Target, a glutaredoxin domain-containing protein from Pentapetalae: MDLITSMVAERPVVIFSKSTCCLSHSMTTLIRSFGANPTIYELDEMTNGQPIESALLQMGCQPSVPAVFIGQKFIGGSKRVMSLHLRNELVPLLINARAIWI

Starting antibody Fv: VH: EVKLQQSGAELVKPGASVKLSCTASGFSLTGILTHWVKQRPGQGLEWIGRILVATGYLKYDPKFQGKATITVDMYSNIAYLRLTSLTSEDTAVYYCGRSDKRDDSSLWGAGTTVTVSS VL: DIELTQSPSSVPVTLGESVSISCRSSTSLLNEFGNTFLYWFLQRPGQSPQLLIYYVSNRASGVSDRFSGSGSGTDFTLRISRVEAGDFGVYYCLQALNDLLTFGSGTKLEIK

The predicted pose of the binder on its target:
């Protein structure tokens, strides 16, 4: 948990991803379409990717990626983010976290 | 240079509709939040709503639900405000504005005066 | 519905004086991320609004350091040091909590 906390600190949007995961890249594209600039961690390209992936699974993110953090809070995977988007709740969430301007 | 150019003054009858335009130059409306604000003569500012057209996000203040419709034409780079069933309460100056970037000043149009008169 | 009440509604000021303008919210403006979206705008006579302060205390680009914002929760203040001719007009606070934006009632700064 301390590792995830440090990786999301002072970053309005963080997406944990894998370079081989199409759904993670689709989620990155979606977040960028709102004008946000997410920090992307490609776990399969990181030497410490496995401990990070284990921490995400322990938080209840299944599958482990994509895992989206907004305002340093775990939001969820693609299903939760898409649900927020379809309910018009994703833009205000990004604004409230200072990820995009009002 | 970036700017928002608003359409000219409108004199309209009660019960009619009007469509105001706000043309962006020097930047695209597609990926930014665009706001509309109302100011009645001698009164303060009232937020009508905002749109982020790239994502389909659109939000109105409840007072303007059914009165106002905000759209953006991405090809012409024009934001629109449509007002329906006009009454004397709709007589006001209407401003368009874009959301601030983290390091920029706010950008507003000069306003469009709508006068509803019988 | 969040209401923003500004006081005073108008204040006559002599050039070179300092003045404080209050904005009070009917409910706390602190959001779930620990951010407060309280803004200050100036509307000079015949002009569109101009952003002065964002996030309670941050000056917008090009805004003089004579302007400072402060406050938290429900109570916010805009302080203007050494008032200049260009500072006269109506000041509005604005809040953006809960995906709805509300302007304050306005404070008119005028020459004494």
């Amino acid at each position: 948990m301390d590792l995830i906390t440090s990786m999301v600190a002072e970053r309005p949007v963080v997406i944990f991803s894998k370079s081989t995961c199409c759904l993670s890249h689709s989620m990155t594209t979606l977040i960028r379409s709102f004008g946000a600039n997410p920090t992307i961690y490609e776990l399969d390209e990181m030497t410490n990717g496995q401990p990070i992936e284990s921490a995400l699974l322990q938080m209840g993110c299944q599958p482990s990626v994509p895992a989206v953090f907004i305002g340093q809070k775990f939001i969820g995977g693609s299903k939760r983010v898409m649900s927020l988007h379809l309910r018009n709740e994703l833009v205000p969430l990004l604004i409230n976290a200072r990820a995009i301007w009002i | 240079e970036v700017k928002l150019q608003q359409s000219g003054a409108e004199l309209v009858k009660p019960g009619a509709s009007v469509k105001l335009s706000c043309t962006a130059s020097g930047f695209s409306l597609t990926g930014i939040l665009t706001h509309w604000v109302k100011q009645r003569p001698g009164q303060g500012l009232e937020w009508i709503g905002r749109i982020l057209v790239a994502t389909g996000y659109l939000k109105y203040d409840p007072k303007f639900q059914g009165k106002a419709t905000i759209t953006v034409d991405m090809y012409s780079n024009i934001a629109y405000l449509r007002l329906t069933s006009l009454t004397s309460e709709d007589t006001a100056v209407y401003y368009c504005g874009r959301s601030d970037k983290r390091d920029d000043s706010s950008l507003w149009g000069a306003g469009t005066t709508v006068t509803v008169s019988s | 519905d969040i209401e923003l009440t500004q006081s005073p509604s108008s204040v006559p000021v002599t050039l070179g004086e300092s003045v404080s303008i209050s904005c009070r919210s009917s409910t706390s403006l602190l959001n779930e991320f620990g951010n407060t979206f309280l803004y200050w705008f100036l509307q000079r006579p015949g002009q569109s609004p101009q952003l002065l302060i964002y996030y309670v205390s941050n000056r917008a680009s090009g805004v003089s350091d004579r302007f400072s914002g402060s406050g938290s929760g429900t109570d916010f203040t805009l302080r203007i040091s050494r008032v200049e001719a260009g500072d006269f007009g109506v000041y509005y606070c604005l809040q953006a909590l809960n995906d709805l934006l509300t302007f304050g009632s306005g404070t008119k700064l005028e020459i004494k």

Binder residues are labelled HC (heavy chain) or LC (light chain), numbered sequentially along each chain; unlabelled residues belong to the target. The site combines a helix bearing Ser33 and Phe34, a helical stretch from Val91 to Ala97, nearby Gly71 and Lys73, and a tail running from Arg98 to the last residue, Ile102.

The structures and binding effects below may be plausible, but all are predictions, not measurements. Each variant is built on and compared with the reference, the best design so far.

## Variant 1: LC Leu101

The change is LC Leu101 to Phe, in CDR-L3, where the leucine only grazes Ile102. The variant ranks lower and is dropped. The ring does pack against Ile102, but HC His35 loses its hydrogen bond to that residue's backbone, and the LC Ala96–Ile102 and LC Asn35–Arg98 contacts weaken or go. The added bulk probably unsettles the tail.

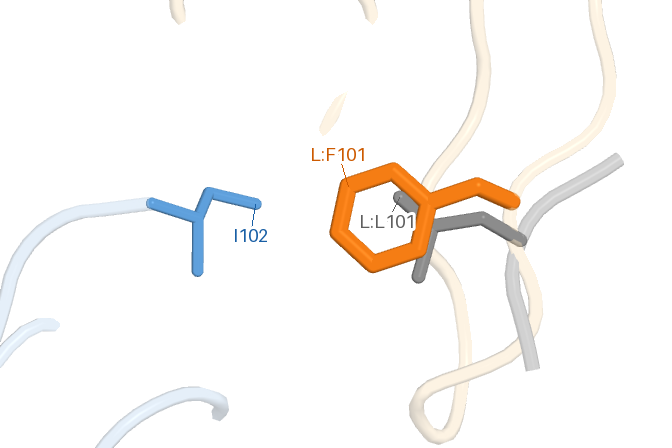
LC Leu101 to Phe beside Ile102, with the old side chain gray, the new one orange and target residues blue. Here and below, any dashes link polar atoms that lie close in one sampled model; only those that persist from model to model count as bonds in the text.

## Variant 2: LC Asn31, Tyr39 and Asp99

Three changes come together: LC Asn31 to Tyr, LC Tyr39 to Trp and LC Asp99 to Phe. The originals respectively hydrogen-bond to the Asn96 backbone, pack on Ile102 and rest against Pro92. Computed binding falls sharply, and the reference stays. The complex cannot be modelled with confidence, so crowding by three larger side chains is only a guess.

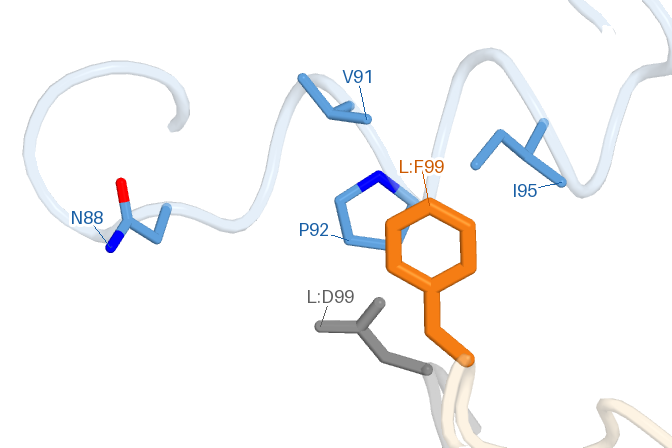
LC Asp99 to Phe, laid onto the earlier pose near Asn88, Val91, Pro92 and Ile95.

## Variant 3: LC Tyr39

LC Tyr39 to Arg replaces a CDR-L1 ring lying against Ile102. Predicted binding is weaker, so the tyrosine stays. Arginine keeps the packing and bonds to the Ile102 backbone, but the hydrogen bonds from HC His35 to Ile102 and LC Asn35 to Arg98 disappear. The new bond seems a poor trade.

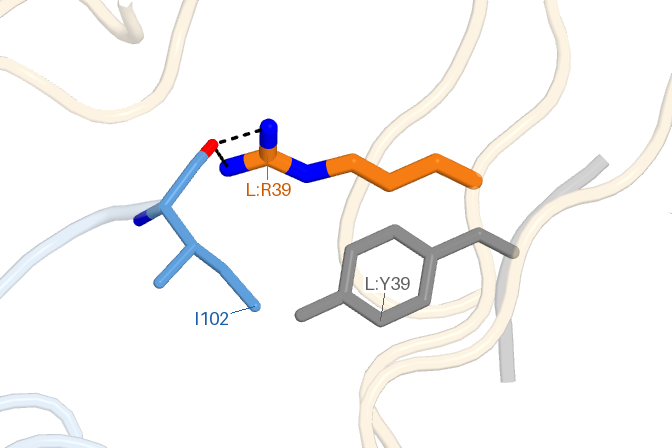
LC Tyr39 to Arg beside Ile102.

## Variant 4: LC Phe33

LC Phe33 to Leu alters a CDR-L1 residue spanning Gly71, Lys73, Leu93, Asn96 and Ala97. The ranking hardly moves, and the change is not kept. Leucine reaches only Gly71 and Ala97, which suggests that a smaller hydrophobic group suffices here.

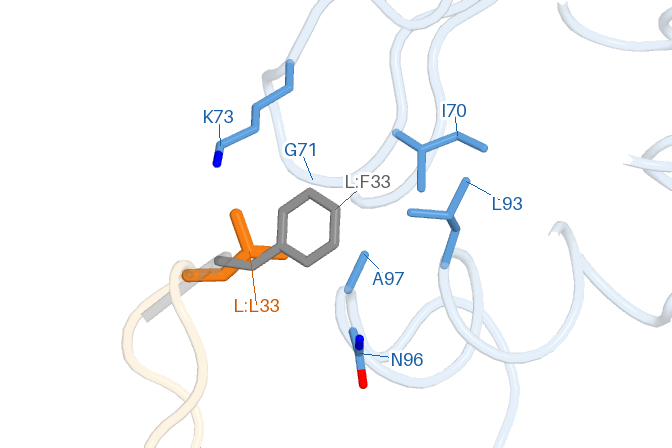
LC Phe33 to Leu among Ile70, Gly71, Lys73, Leu93, Asn96 and Ala97.

## Variant 5: HC Thr55, LC Tyr55 and LC Leu94

This variant combines HC Thr55 to Asp, LC Tyr55 to Thr and LC Leu94 to Tyr. The old residues respectively pack on Phe34, pack on Arg98 and brush Ile102. It ranks lower and is set aside. The aspartate adds contact with Val91 and a hydrogen bond to His85, while the other two keep their partners. The HC His35 and LC Asn35 bonds to Ile102 and Arg98 are lost again. Burying a charge beside Phe34 may be costly, but no change is isolated.

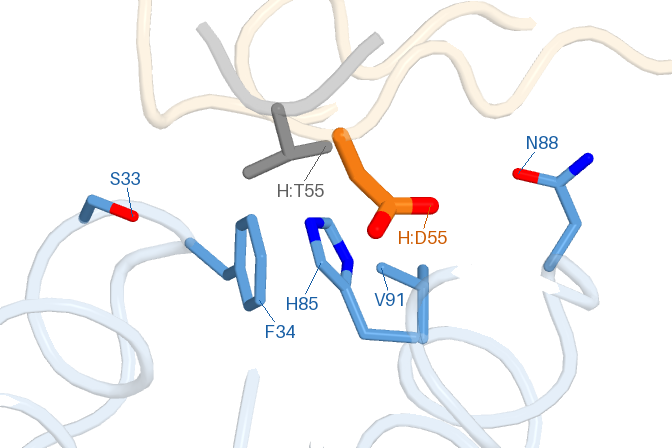
HC Thr55 to Asp near Ser33, Phe34, His85, Asn88 and Val91.

## Variant 6: LC Asn31

LC Asn31 to Ser shortens a side chain that hydrogen-bonds to the Asn96 backbone. Computed binding is about level, leaving the reference in place. Serine touches Asn96 without the bond, and contacts elsewhere are both gained and lost. That bond appears dispensable.

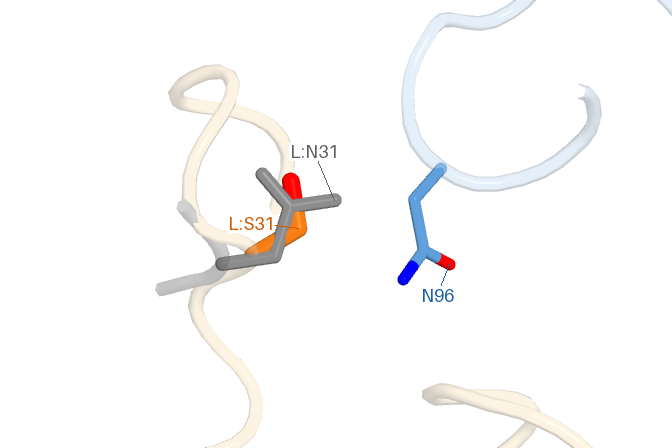
LC Asn31 to Ser beside Asn96.

## Variant 7: HC Ser99

In CDR-H3, HC Ser99 hydrogen-bonds to the Ile102 backbone. With HC Ser99 to Arg, the design is predicted to bind more weakly, and serine stays. Arginine keeps the bond and packs on Trp101 and Ile102, yet HC His35 loses its own bond. The long, charged side chain probably crowds the tail's end.

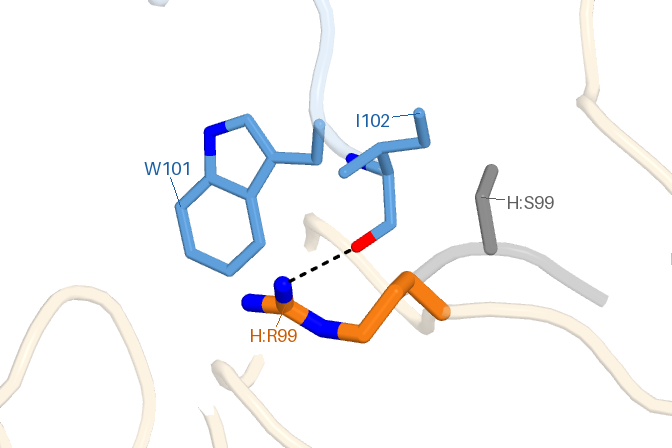
HC Ser99 to Arg near Trp101 and Ile102, with the old binder laid onto the new pose.

## Variant 8: HC Arg102

HC Arg102 to Val changes a CDR-H3 residue that only skims Trp101. The variant ranks about the same and is not adopted. Valine makes no lasting contact, so this position probably contributes little.

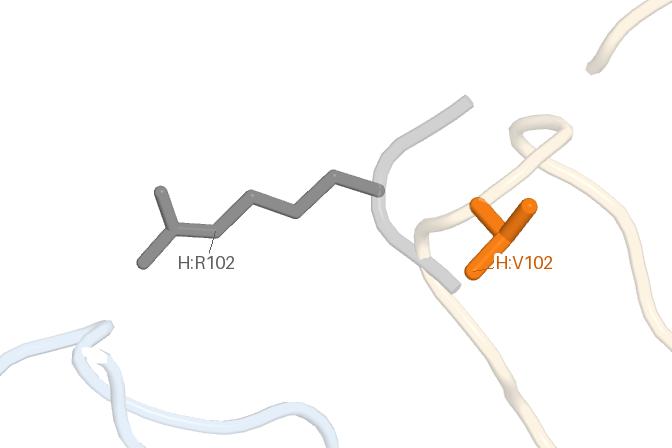
HC Arg102 to Val, with the old binder laid onto the new pose and no target residue close enough to draw.

## Variant 9: HC Thr55

HC Thr55 to Val swaps a hydroxyl for a methyl in CDR-H2, where threonine packs on Phe34. Computed binding goes up, and this becomes the reference. Valine covers both Ser33 and Phe34, although HC Tyr57 leaves Pro92 and LC Tyr54 leaves Trp101. A nonpolar group of the same shape likely suits the aromatic ring better.

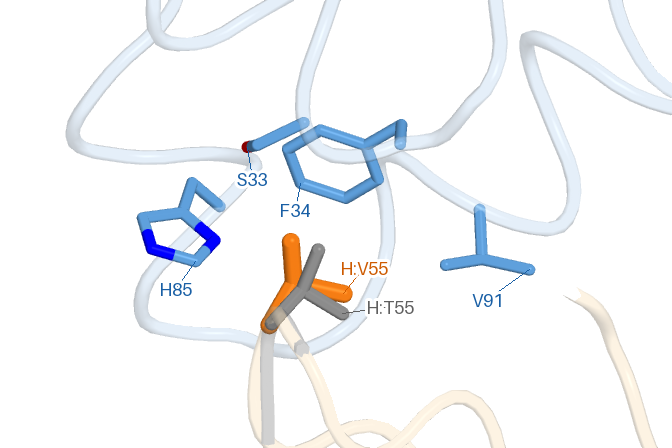
HC Thr55 to Val near Ser33, Phe34, His85 and Val91.

## Variant 10: HC Gly31

HC Gly31 to Arg adds a side chain in CDR-H1, where glycine has only marginal contact with Phe34 and Gly35. The variant ranks higher and is carried forward. Arginine packs on Ser33, probably covering helix surface that glycine could not reach; no salt bridge appears.

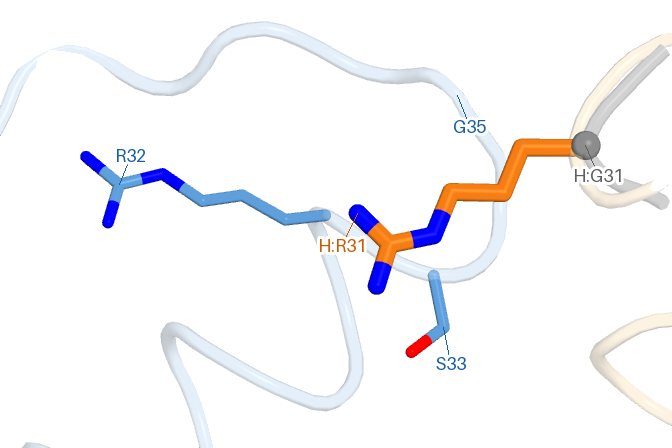
HC Gly31 to Arg near Arg32, Ser33 and Gly35.

## Variant 11: HC Tyr57

HC Tyr57 to Phe removes the hydroxyl from a CDR-H2 ring resting on Val91. Predicted binding is much weaker, so tyrosine is retained. Phenylalanine touches Asn88, Val91 and Pro92, while HC Leu33 leaves Val91 and LC Asn31 stops packing on Asn96. These shifts do not readily explain so large a drop.

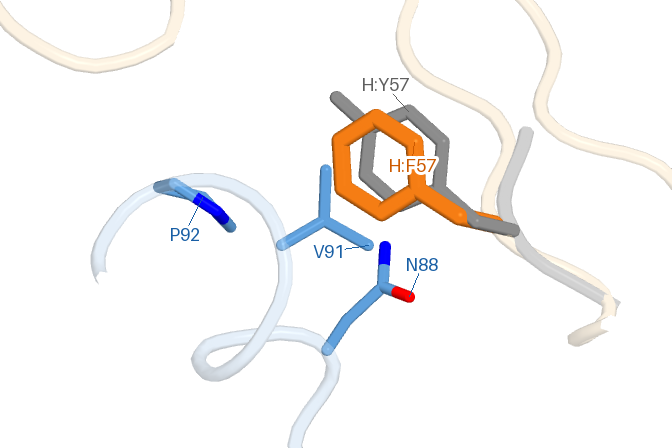
HC Tyr57 to Phe near Asn88, Val91 and Pro92.

## Variant 12: HC Ser99

HC Ser99 to Asn replaces a serine that now packs on Trp101 and Ile102 while bonding to the latter's backbone. Computed binding holds steady, and the reference stands. Asparagine keeps the bond and the Trp101 contact. Unlike arginine, it leaves the HC His35 bond intact, suggesting room for a compact polar residue.

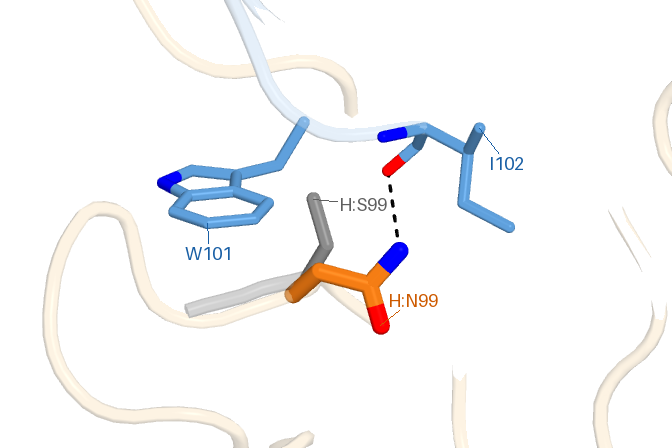
HC Ser99 to Asn beside Trp101 and Ile102.

## Variant 13: HC Leu52

HC Leu52 to Ile moves the branch point of a CDR-H2 side chain packed on Phe34. The variant ranks far lower and is discarded. Isoleucine loses Phe34 and only brushes Val91; HC Arg31 slips off Ser33, and HC Leu33 trades Val91 and Ile95 for Trp101. Shape, beyond hydrophobicity alone, seems to matter here.

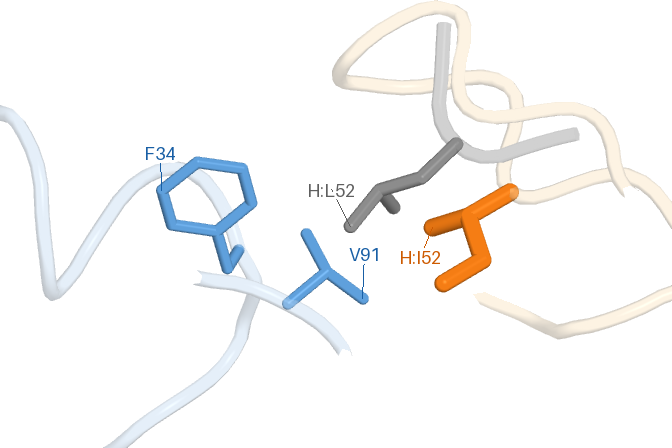
HC Leu52 to Ile near Phe34 and Val91.

## Variant 14: HC Arg31, LC Phe37 and LC Leu94

The changes are HC Arg31 to Tyr, LC Phe37 to Trp and LC Leu94 to Phe. The arginine packs on Ser33, the phenylalanine on Ile95, Asn96 and Arg98, and the leucine grazes Ile102. Computed binding drops steeply, and none is kept. Tryptophan exchanges Arg98 for Ile102, while the other two keep their partners. Crowding near the tail is possible, but the cause cannot be assigned.

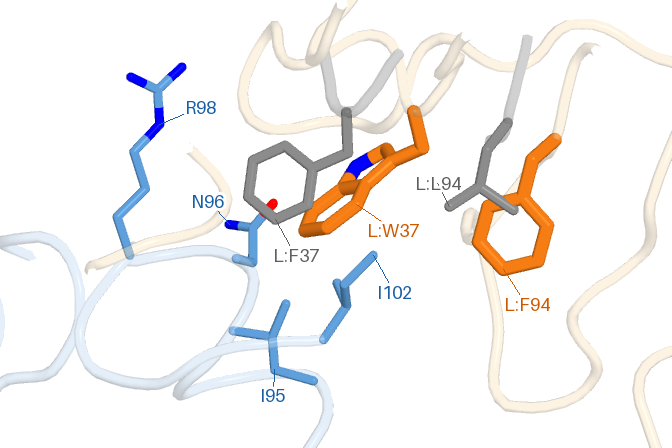
LC Phe37 to Trp and LC Leu94 to Phe near Ile95, Asn96, Arg98 and Ile102.

## Variant 15: LC Tyr55

LC Tyr55 to Gln replaces a CDR-L2 ring packed against Arg98. The ranking is essentially unchanged, so tyrosine remains. Glutamine still packs there, and HC Asp103 gains a salt bridge to Arg98 as LC Asn35 loses its bond to it. The gains and losses may cancel.

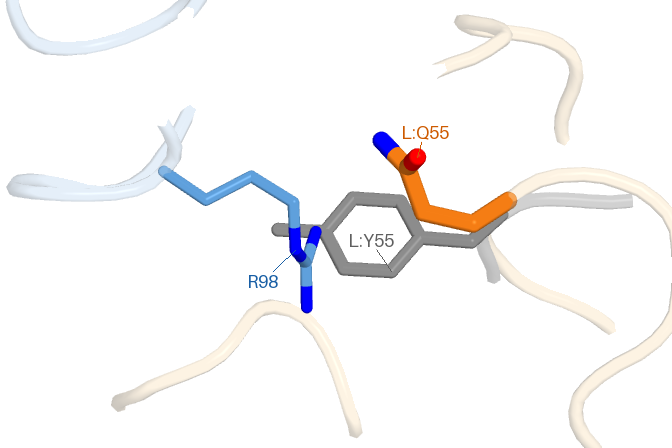
LC Tyr55 to Gln beside Arg98.

## Variant 16: HC His35

HC His35 to Arg directly alters the CDR-H1 residue bonded to the Ile102 backbone. The variant is predicted to bind more weakly and is not kept. Arginine makes no such bond and scarcely meets Ile102, probably because it is too long for this geometry.

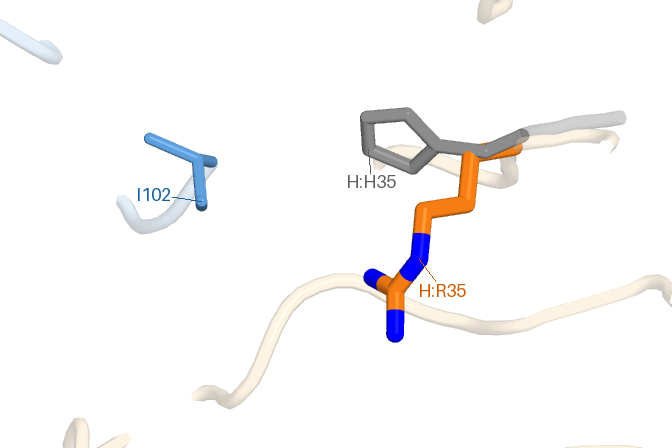
HC His35 to Arg beside Ile102.

## Variant 17: HC Ser28, HC Asp104 and LC Phe37

HC Ser28 to Thr and HC Asp104 to Lys, both at positions without steady target contact, accompany LC Phe37 to Asp, which replaces the ring on Ile95, Asn96 and Arg98. The variant ranks higher, and all three are carried forward. The aspartate forms a salt bridge with Arg98, the lysine packs on Trp101, and the threonine stays clear of the target. LC Thr36 gains a backbone hydrogen bond to Arg98 as LC Asn35 loses its bond there. Charge pairing and added packing plausibly help, but their shares are unknown.

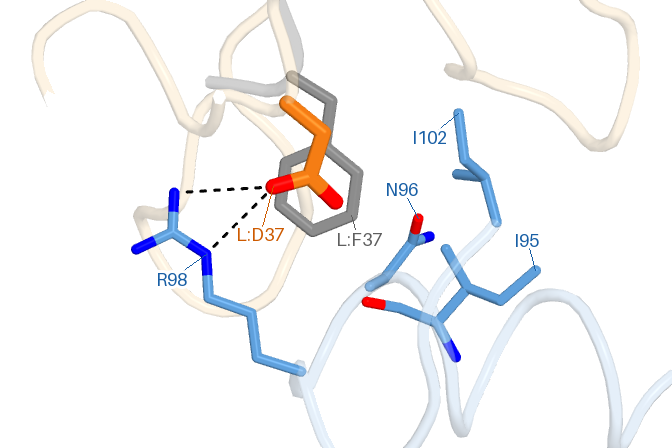
LC Phe37 to Asp near Ile95, Asn96, Arg98 and Ile102.

## The resulting design

The best design overall is variant 17: VH: EVKLQQSGAELVKPGASVKLSCTASGFTLTRILTHWVKQRPGQGLEWIGRILVAVGYLKYDPKFQGKATITVDMYSNIAYLRLTSLTSEDTAVYYCGRSDKRDKSSLWGAGTTVTVSS VL: DIELTQSPSSVPVTLGESVSISCRSSTSLLNEFGNTDLYWFLQRPGQSPQLLIYYVSNRASGVSDRFSGSGSGTDFTLRISRVEAGDFGVYYCLQALNDLLTFGSGTKLEIK

It carries HC Thr28, HC Arg31, HC Val55, HC Lys104 and LC Asp37. It ranks far higher than the start, and its interface is modelled with confidence.

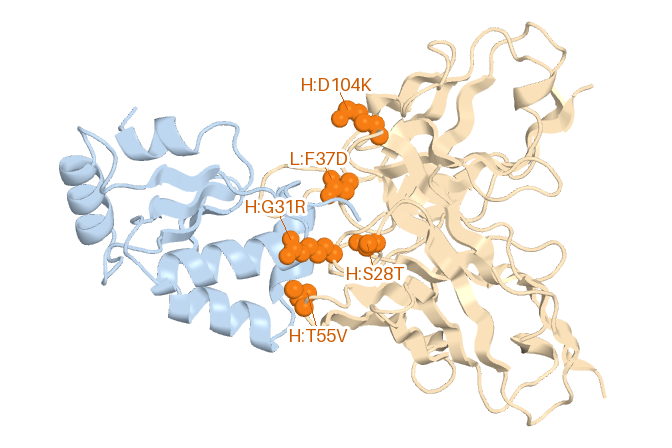
The whole final complex, with the target pale blue, the binder pale orange and side chains that differ from the start as orange spheres.

## What this target wants

At Ile102, the predictions favor backbone hydrogen bonds from HC His35 and a compact polar residue at HC 99, with LC Tyr39 packed alongside. Every variant seen to lose the HC His35 bond ranks lower.

Around Ser33 and Phe34, they favor closely fitted packing: leucine at HC 52, valine at HC 55 and arginine's reach at HC 31. HC Tyr57, against Val91, is best left with its hydroxyl. An acid at LC 37 facing Arg98 and a lysine at HC 104 on Trp101 are favored only as part of a combined change. LC 33, LC 31, LC 55 and HC 102 each tolerate a smaller residue, without predicted gain.

The predictions argue against extra bulk or arginine around Ile102, isoleucine at HC 52, and several enlarged aromatic side chains at once. New contacts alone are a poor guide, since they often come at the expense of existing ones.